User: The target is a DUF86 domain-containing protein.

Target sequence: MRRDNLFIEDLLDAMNKIFKYTKEMDKKEFKKNELVIDAVLRNIEIIGEAANKVSAEMRSDYQDIPWSKMIGLRNIVIHDYFGIDLDIIWEVITVNLPRTKPKIKEILKDYSL

Starting minibinder: SVEARVEAIRRASRRFFRLWLREWDSPASPETLRALDRAERLVRAMEGDPRVALYRRFVERYKRHIDER

Structure prediction before any mutation:
């Protein structure tokens, strides 16, 4: 449980970095910016690794969070060998992660009291 | 050709990944599971070839993740 909170904080920190790096960008600007793309991909991998370290008990307690999808994000680096689909990366960072962040923050609220 | 087979594996893997992520808040649909099965079959047809080792690991990881609940 307490170790889980560290991984939850890692999830949130990586999400916040992605949002910071892509703030006020549109998709065309993102797809042209290799430095931002690399920074985003790194933080997506961090999200997946942190999600994988969260205990089965916590994942079971918060089933409305798509843990399997988040854990699968750690494989984003392997997709680099395939050629990365930047349209789907853009959807992950502008739709999926923002929708998931409030659910992750709820975990920290529950465990504070 | 070998290159054509590797490209087919690449396309099948990307199709699976696109579908899988678009179903962000729900379990994988039958269409998504069929896409993974197709990628797996293509990889198995080239089993032992080092050029597909990474794709095999990809397929194995996602099948494991889908089975874990």
């Amino acid at each position: 449980m307490r170790r889980d909170n560290l991984f939850i904080e890692d999830l949130l920190d990586a999400m916040n970095k992605i949002f910071k790096y892509t703030k006020e960008m549109d998709k065309k600007e993102f797809k042209k910016n290799e430095l931002v793309i690399d920074a985003v991909l790194r933080n997506i991998e961090i999200i997946g690794e942190a999600a994988n370290k969260v205990s089965a008990e916590m994942r079971s307690d918060y089933q409305d969070i798509p843990w399997s999808k988040m854990i699968g994000l750690r494989n984003i680096v392997i997709h680099d060998y395939f050629g990365i689909d930047l349209d789907i990366i853009w959807e992950v960072i502008t739709v999926n992660l923002p929708r998931t962040k409030p659910k992750i923050k709820e975990i920290l609220k529950d465990y504070s009291l | 050709s070998v290159e054509a087979r590797v490209e087919a594996i690449r396309r099948a893997s990307r199709r699976f990944f696109r579908l899988w992520l678009r179903e962000w808040d729900s379990p994988a649909s039958p269409e998504t599971l069929r896409a993974l099965d197709r990628a797996e079959r293509l990889v198995r047809a080239m089993e032992g070839d080092p050029r597909v080792a990474l794709y095999r690991r990809f397929v194995e990881r996602y099948k494991r993740h889908i089975d874990e609940r």

Model: All structures and binding changes here are computed predictions, with no measurement to confirm them.

User: What does p.Ser13Leu/p.Arg61Trp do to the binder?

Model: Ser13 has no lasting partner, while Arg61 hydrogen-bonds to target Asn75 and lies near target Arg74. The pair is predicted to be beneficial and becomes the incumbent, the design that further swaps build on. Leu13 stays off the interface, but Trp61, in helix 3, rests against target Ser68, Ile71 and Gly72. Replacing charge repulsion with a broad ring probably helps, though neither swap is tested alone.

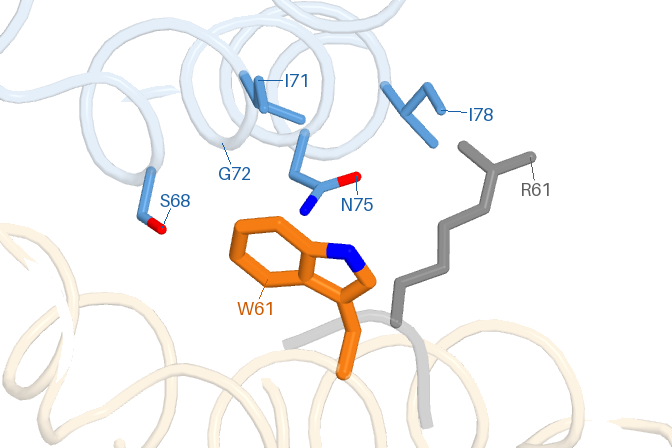
Binder p.Arg61Trp, old side chain in gray and new in orange, with target Ser68, Ile71, Gly72 and Asn75 in blue. These views use one predicted model apiece and draw its polar contacts as dashes; a bond that most other predictions lack is treated as absent in the text.

User: And p.Arg14Gln, in helix 1?

Model: Arg14 only grazes target Gly83 and Ile88. The swap is predicted to be neutral, so the incumbent stays. Gln14 hydrogen-bonds to the backbone of target Gly83, apparently too small a gain to matter here.

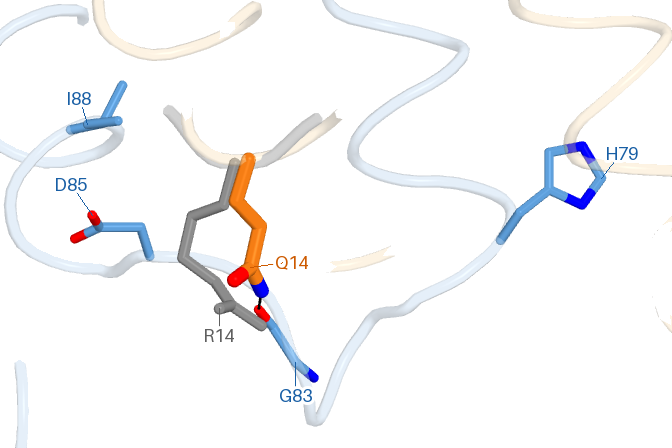
Binder p.Arg14Gln beside target Gly83, Asp85 and Ile88.

User: What about p.Phe58Asp?

Model: Phe58, in helix 3, leans on target Asn75. This candidate is predicted to be beneficial and takes over as the incumbent. Asp58 hardly reaches that asparagine, which binder Phe17 now contacts, and the backbone of binder Ser26 bonds to target Lys69. The site may suit a smaller, polar residue, but the aspartate's own contacts do not explain the gain.

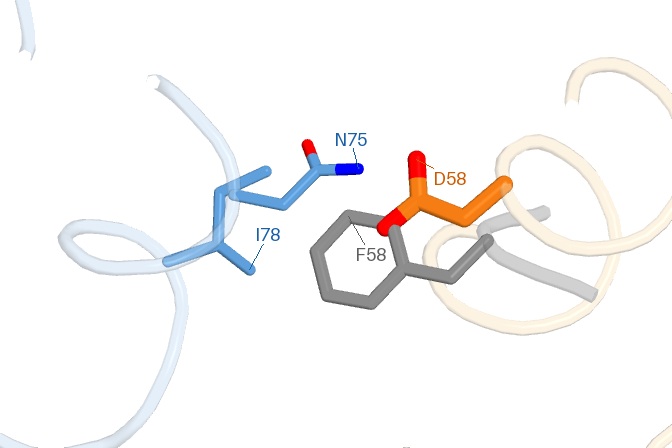
Binder p.Phe58Asp with target Asn75 and Ile78.

User: How does p.Phe17Met/p.Glu68Gln fare?

Model: Phe17, in helix 1, covers target Gly72, Asn75 and Ile76, and Glu68, in the tail, brushes target Ser68. The prediction is neutral, and neither swap is kept. Met17 lightly meets target Gly72, Asn75 and Tyr81, while Gln68 behaves like the glutamate. An aromatic ring seems dispensable at position 17.

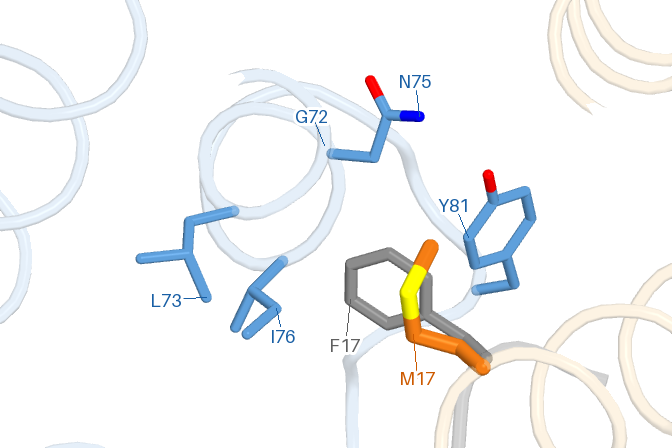
Binder p.Phe17Met near target Gly72, Asn75, Ile76 and Tyr81.

User: What happens with p.Trp24Glu?

Model: From the loop after helix 1, Trp24 lies against target Pro66, Lys69, Met70, Leu73 and Asn96 and hydrogen-bonds to Thr100. Replacing it is predicted to be neutral, leaving the incumbent in place. Glu24 retains target Pro66 and Thr100 and adds salt bridges to Arg99 and Lys103. Charge pairing plausibly makes up for the lost nonpolar surface.

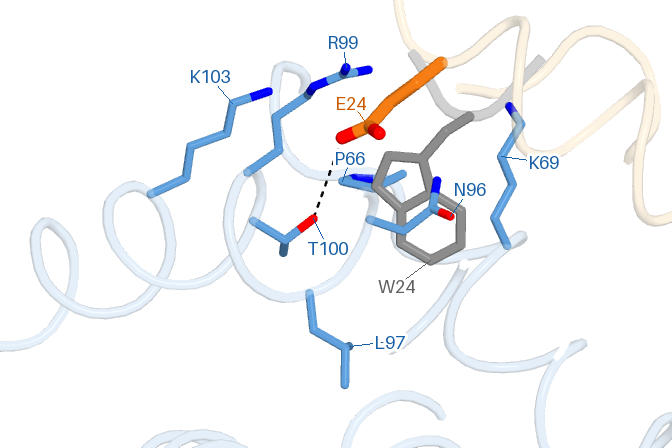
Binder p.Trp24Glu among target Pro66, Arg99, Thr100 and Lys103.

User: And p.Asp58Asn?

Model: Asp58 makes only glancing contact with target Asn75. This swap is predicted to be neutral and is set aside. Asn58 sits more snugly against that residue, and binder Tyr62 regains a bond to the backbone of target Gly72. The negative charge at position 58 therefore looks unnecessary in this design.

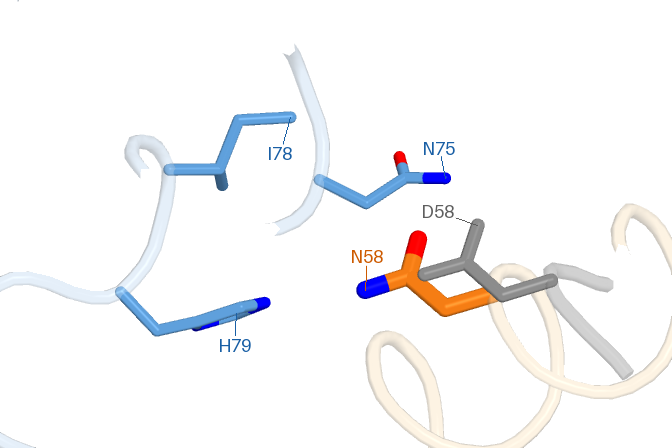
Binder p.Asp58Asn with target Asn75, Ile78 and His79.

User: What of p.Trp24Gly/p.Arg34Ala/p.Trp61Glu/p.Tyr62Trp?

Model: Trp24 covers the patch around target Pro66, Trp61 meets target Ser68 and Ile71, and Tyr62 bonds to target Asn75. Arg34, in helix 2, has no regular partner. The set is predicted to be strongly deleterious and is dropped. No reliable bound arrangement emerges, so new contacts cannot be described. Losing two interface tryptophans is a likely cause, but the swaps cannot be separated.

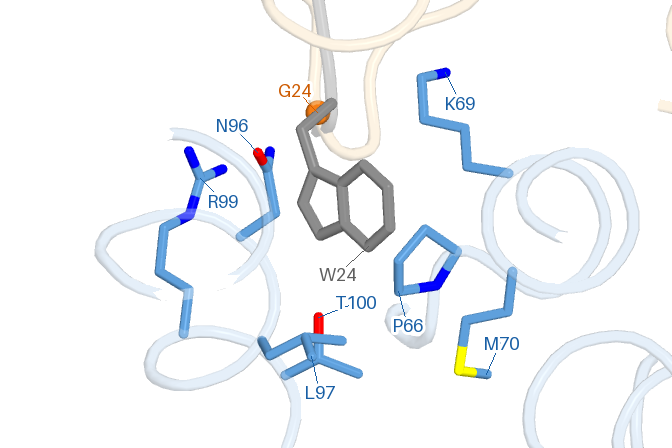
Binder p.Trp24Gly with target Pro66, Lys69, Met70 and Asn96.

User: How about p.Arg14Leu/p.Leu21Trp/p.Tyr62Ser/p.Glu68Asn?

Model: Leu21, in helix 1, sits against target Lys69 and Leu73, and Tyr62 bonds to target Asn75. Arg14 and Glu68 skim target Asp85 and Ser68, respectively. Together the swaps are predicted to be deleterious, so the incumbent holds. Leu14 reaches target Ile76, Trp21 spreads onto target Gly72, Ile76 and Ile88, Asn68 changes little, and Ser62 loses contact. The missing tyrosine or crowding at position 21 may outweigh the added packing.

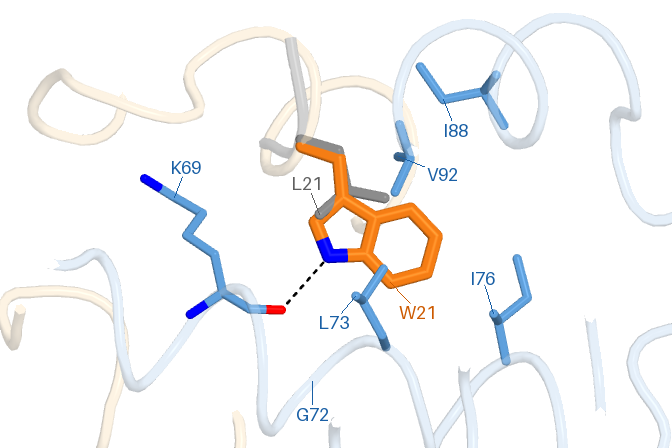
Binder p.Leu21Trp amid target Lys69, Leu73, Ile76 and Ile88.

User: What does p.Arg14Thr do?

Model: Arg14 just reaches target Asp85. Threonine is predicted to be neutral and is not adopted. It settles against target Phe82, probably exchanging one minor contact for another.

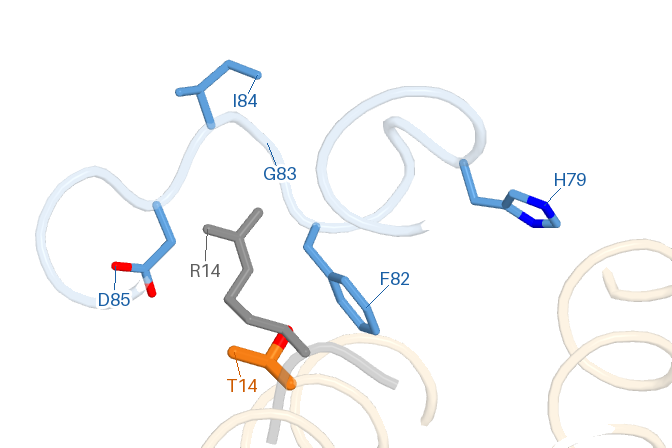
Binder p.Arg14Thr near target Phe82, Gly83 and Asp85.

User: And p.Arg10Ile/p.Leu21Pro/p.Leu54Phe/p.Glu68His?

Model: Leu21 contacts target Lys69 and Leu73, Arg10 and Glu68 graze target Asp80 and Ser68, and Leu54 is unengaged. The prediction is strongly deleterious, and the candidate is discarded. Ile10 finds target Phe82 and Pro21 shifts to target Ile88, while Phe54 and His68 have no stable partners. Proline lacks the backbone amide hydrogen and may distort helix 1, although its effect is not isolated.

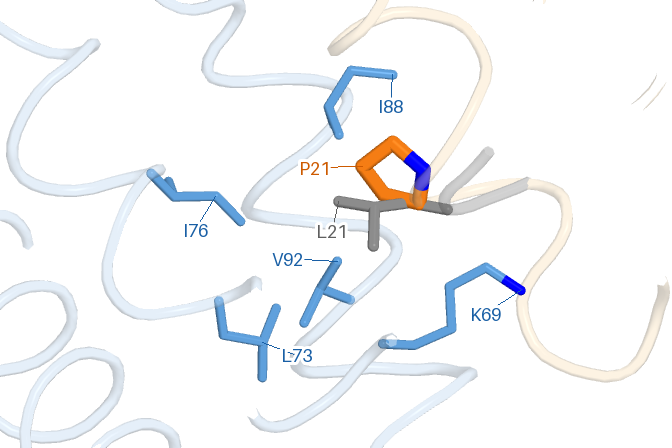
Binder p.Leu21Pro with target Lys69, Leu73 and Ile88.

User: What comes of p.Arg10Lys/p.Arg14Glu/p.Arg22Lys/p.Asp25Glu?

Model: The three arginines lightly touch target Asp80, Asp85 and Glu91, in that order, and the loop's Asp25 pairs with target Arg99 and Lys103. This combination is predicted to be neutral, so nothing is carried forward. Lys10 gains a salt bridge to target Asp80, but Glu14 sits near the like-charged target Asp85, Lys22 disengages, and Glu25 keeps only target Lys103. The gains and losses may cancel.

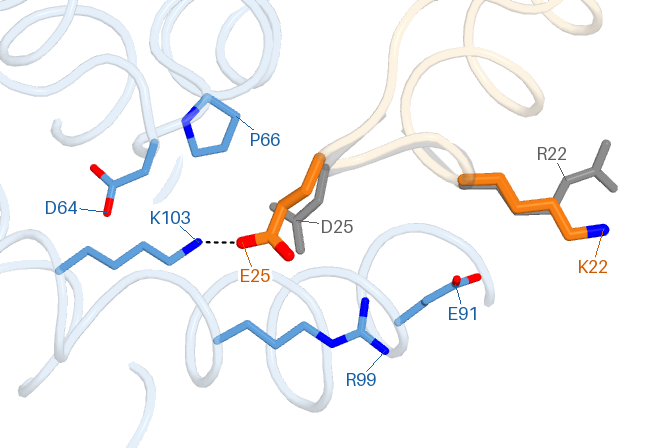
Binder p.Asp25Glu and p.Arg22Lys with target Glu91, Arg99 and Lys103.

User: How does p.Arg14Phe/p.Phe17Met/p.Trp24Glu/p.Lys63Arg compare?

Model: Arg14 brushes target Asp85, Phe17 covers target Gly72, Asn75 and Ile76, Trp24 occupies the patch around target Pro66, and Lys63 is off the interface. The candidate is predicted to be beneficial, and all four swaps enter the incumbent.

Phe14 nestles among target Ile76, Asp80, Gly83 and Ile84, and Met17 lies along target Gly72, Leu73 and Ile76. Glu24 bonds to target Asn96 and pairs with target Arg99, while Arg63 remains unengaged. Since Met17 and Glu24 appear in earlier neutral candidates, fuller contact at position 14 is a plausible contributor, but the swaps may depend on each other.

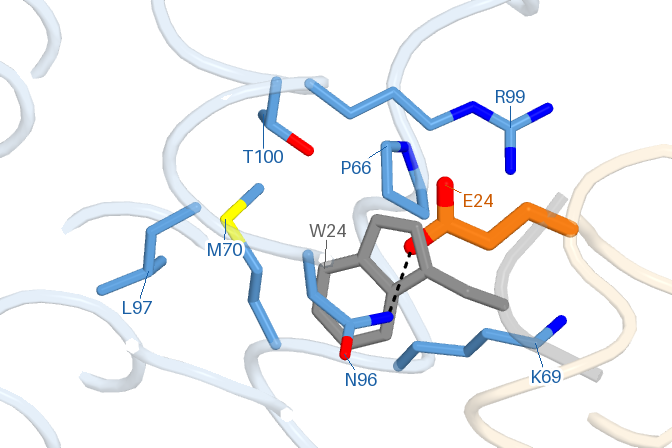
Binder p.Trp24Glu beside target Pro66, Lys69, Asn96 and Arg99.

User: What about p.Glu24Gly/p.Trp61Gln?

Model: Glu24 engages target Pro66, Lys69, Asn96 and Arg99, and Trp61 covers target Ser68, Ile71 and Gly72. Changing both is predicted to be strongly deleterious, so the incumbent stands. Gly24 offers only a backbone bond to target Lys69, and Gln61 bonds to target Asn75. Binder Asp25 also loses its salt bridge. The design probably gives up its grip at two sites at once.

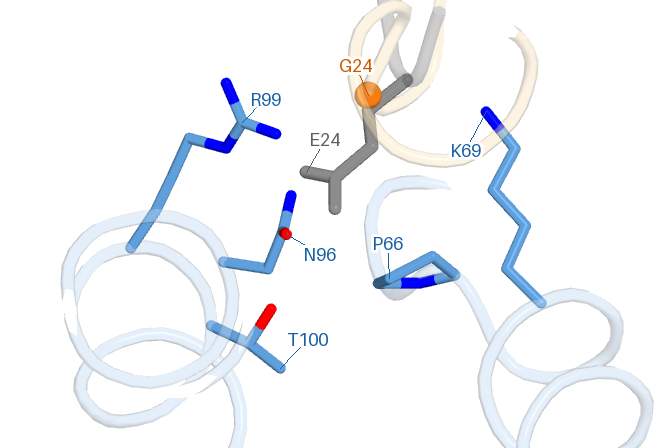
Binder p.Glu24Gly with target Pro66, Lys69, Asn96 and Arg99.

User: And p.His65Gln?

Model: His65, in helix 3, scarcely meets target Ser68. Even so, the swap is predicted to be strongly deleterious and is rejected. Gln65 hydrogen-bonds to that serine, but binder Glu24 slips off target Pro66 and Lys69, and binder Asp25 parts from target Arg99. The local contacts do not explain the penalty; a shift of the binder's loop might.

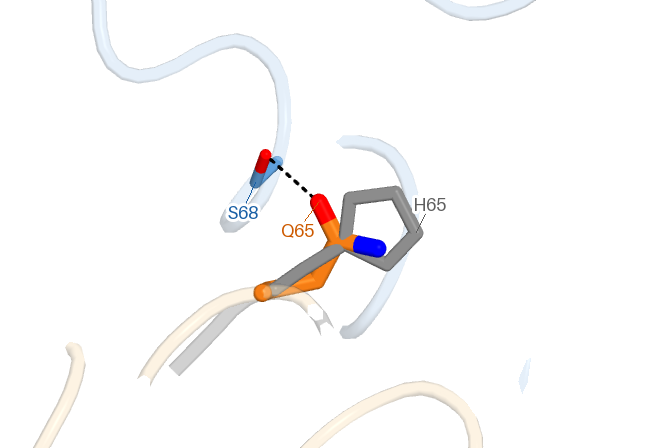
Binder p.His65Gln next to target Ser68.

User: What does p.Met17Gln change?

Model: Met17 lies across target Gly72, Leu73 and Ile76. Glutamine is predicted to be deleterious, so methionine stays. Gln17 keeps only target Ile76, and binder Phe14 loses its own contact with that residue. A polar amide is probably a poor match for this nonpolar stretch, which accepts both phenylalanine and methionine.

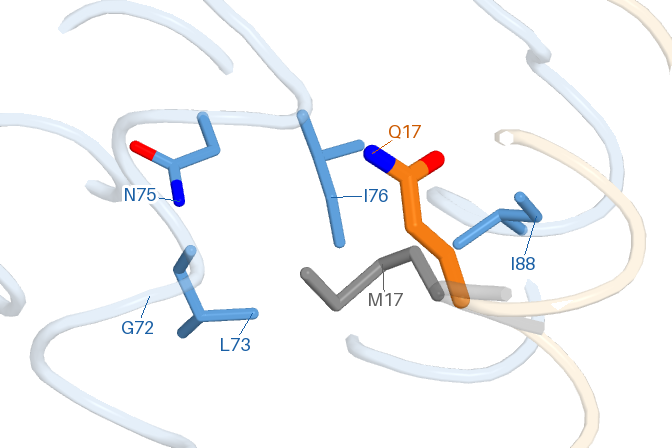
Binder p.Met17Gln facing target Gly72, Leu73 and Ile76.

User: How about p.Leu21Tyr/p.Arg69Glu?

Model: Leu21 rests on target Lys69. The binder's terminal Arg69 contacts target Asp64 and Lys69 and lies near the like-charged target Lys103. A strongly deleterious effect is predicted, and the incumbent is retained. Tyr21 bonds to the backbone of target Lys69 and Leu73, and Glu69 moves to target Pro66. Meanwhile, binder Arg10 and Phe14 lose contacts. The larger ring may displace helix 1, though the terminal swap could also contribute.

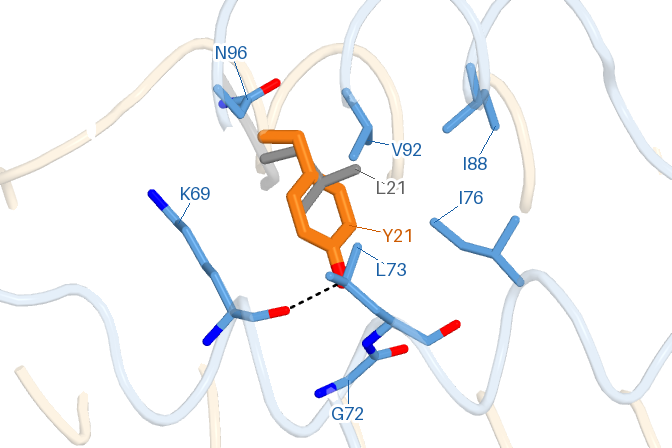
Binder p.Leu21Tyr among target Lys69, Leu73, Ile76 and Asn96.

User: What happens with p.Asp58Ser/p.Trp61Thr?

Model: In the incumbent, Asp58 hydrogen-bonds to target His79, and Trp61 spans target Ser68, Ile71 and Gly72. The pair is predicted to be strongly deleterious and is not kept. The binder's placement is too uncertain to read contacts from. Every candidate that removes Trp61 fares badly, which suggests that the ring matters, but each also carries another change.

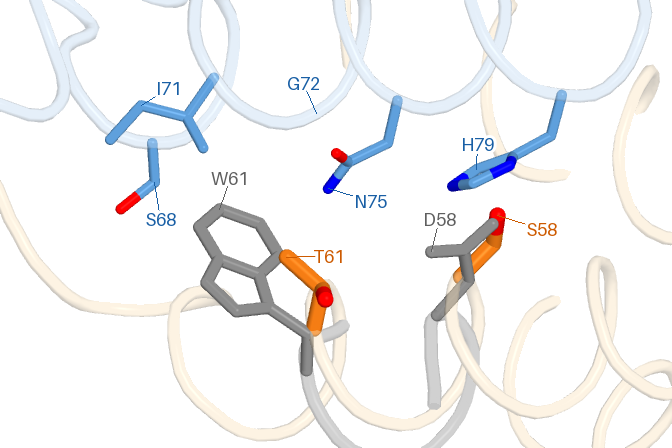
Binder p.Trp61Thr and p.Asp58Ser with target Ser68, Ile71, Gly72 and His79.

User: And p.Asp25Ala?

Model: Asp25 forms a salt bridge with target Arg99. Alanine is predicted to be deleterious, so the aspartate remains. Ala25 has no lasting partner, and neighbouring binder Glu24 leaves target Pro66 and Lys69 to lean on target Arg99. The acid probably helps position the loop against this basic patch.

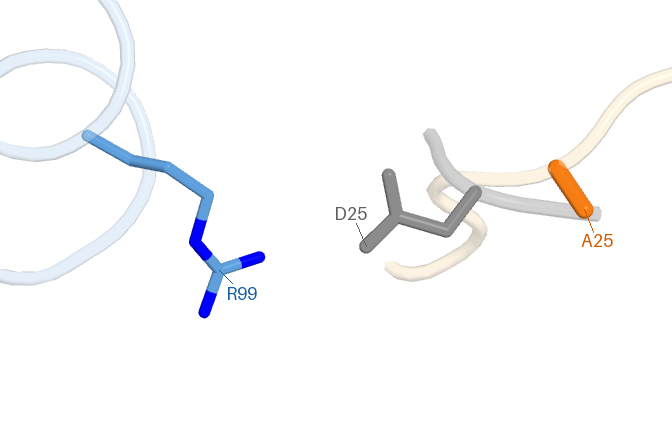
Binder p.Asp25Ala near target Arg99.

User: What does p.Phe14Gln do?

Model: Phe14 sits among target Ile76, Asp80, Gly83 and Ile84. The swap is predicted to be beneficial and joins the incumbent. Gln14 still touches both isoleucines, and it hydrogen-bonds to target Asp80 and the backbone of target Gly83 and Asp85. Its amide likely satisfies polar groups that a phenyl ring cannot. Glutamine is neutral against arginine in the earlier design, so its value seems to depend on the surrounding residues.

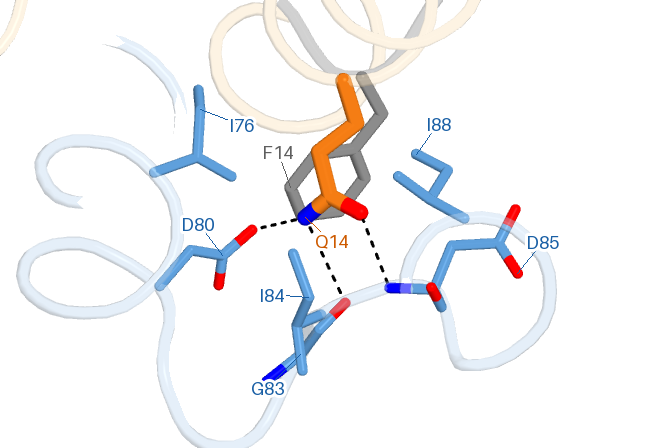
Binder p.Phe14Gln with target Ile76, Asp80, Gly83, Ile84 and Asp85.

User: Which design ranks highest overall, and what does this target want from a binder?

Model: The highest-ranked design is: SVEARVEAIRRALQRFMRLWLREEDSPASPETLRALDRAERLVRAMEGDPRVALYRRDVEWYRRHIDER

It carries p.Ser13Leu/p.Arg14Gln/p.Phe17Met/p.Trp24Glu/p.Phe58Asp/p.Arg61Trp/p.Lys63Arg. Relative to the start, this set is predicted to be strongly beneficial, and the interface is modelled with confidence.

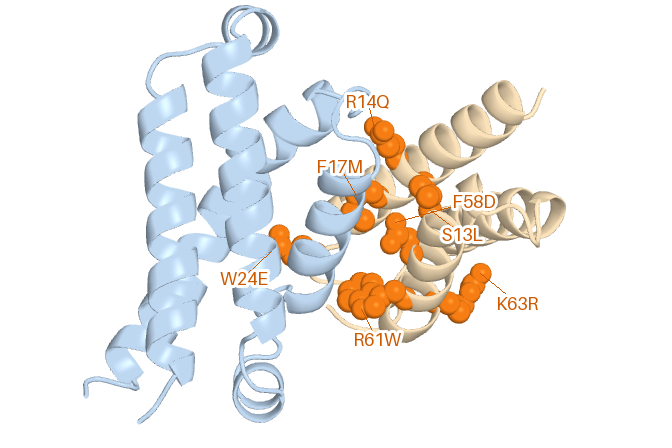
The final complex, with the target in pale blue, the binder in pale orange and side chains that differ from the start as orange spheres.

On binder helix 1, the predictions favor Gln14 for hydrogen bonds to the target loop from Asp80 to Asp85, and a nonpolar residue at position 17 against target Gly72, Leu73 and Ile76. Binder Arg10 and Arg22 flank these with salt bridges to target Asp80 and Glu91.

In the binder's loop, they favor an acid at position 25, although its salt bridge does not persist in the final model. Position 24 accepts either tryptophan or glutamate beside target Pro66. On helix 3, they favor Trp61 over target Ser68, Ile71 and Gly72, aspartate or asparagine at position 58, and keeping His65 and probably Tyr62.

The clearest things to avoid in the binder, each predicted from a single swap, are glutamine at 17 or 65 and alanine at 25. Glycine at 24, proline or a large aromatic at 21, and replacing Trp61 or Tyr62 also look unfavorable, though that evidence comes only from combined swaps.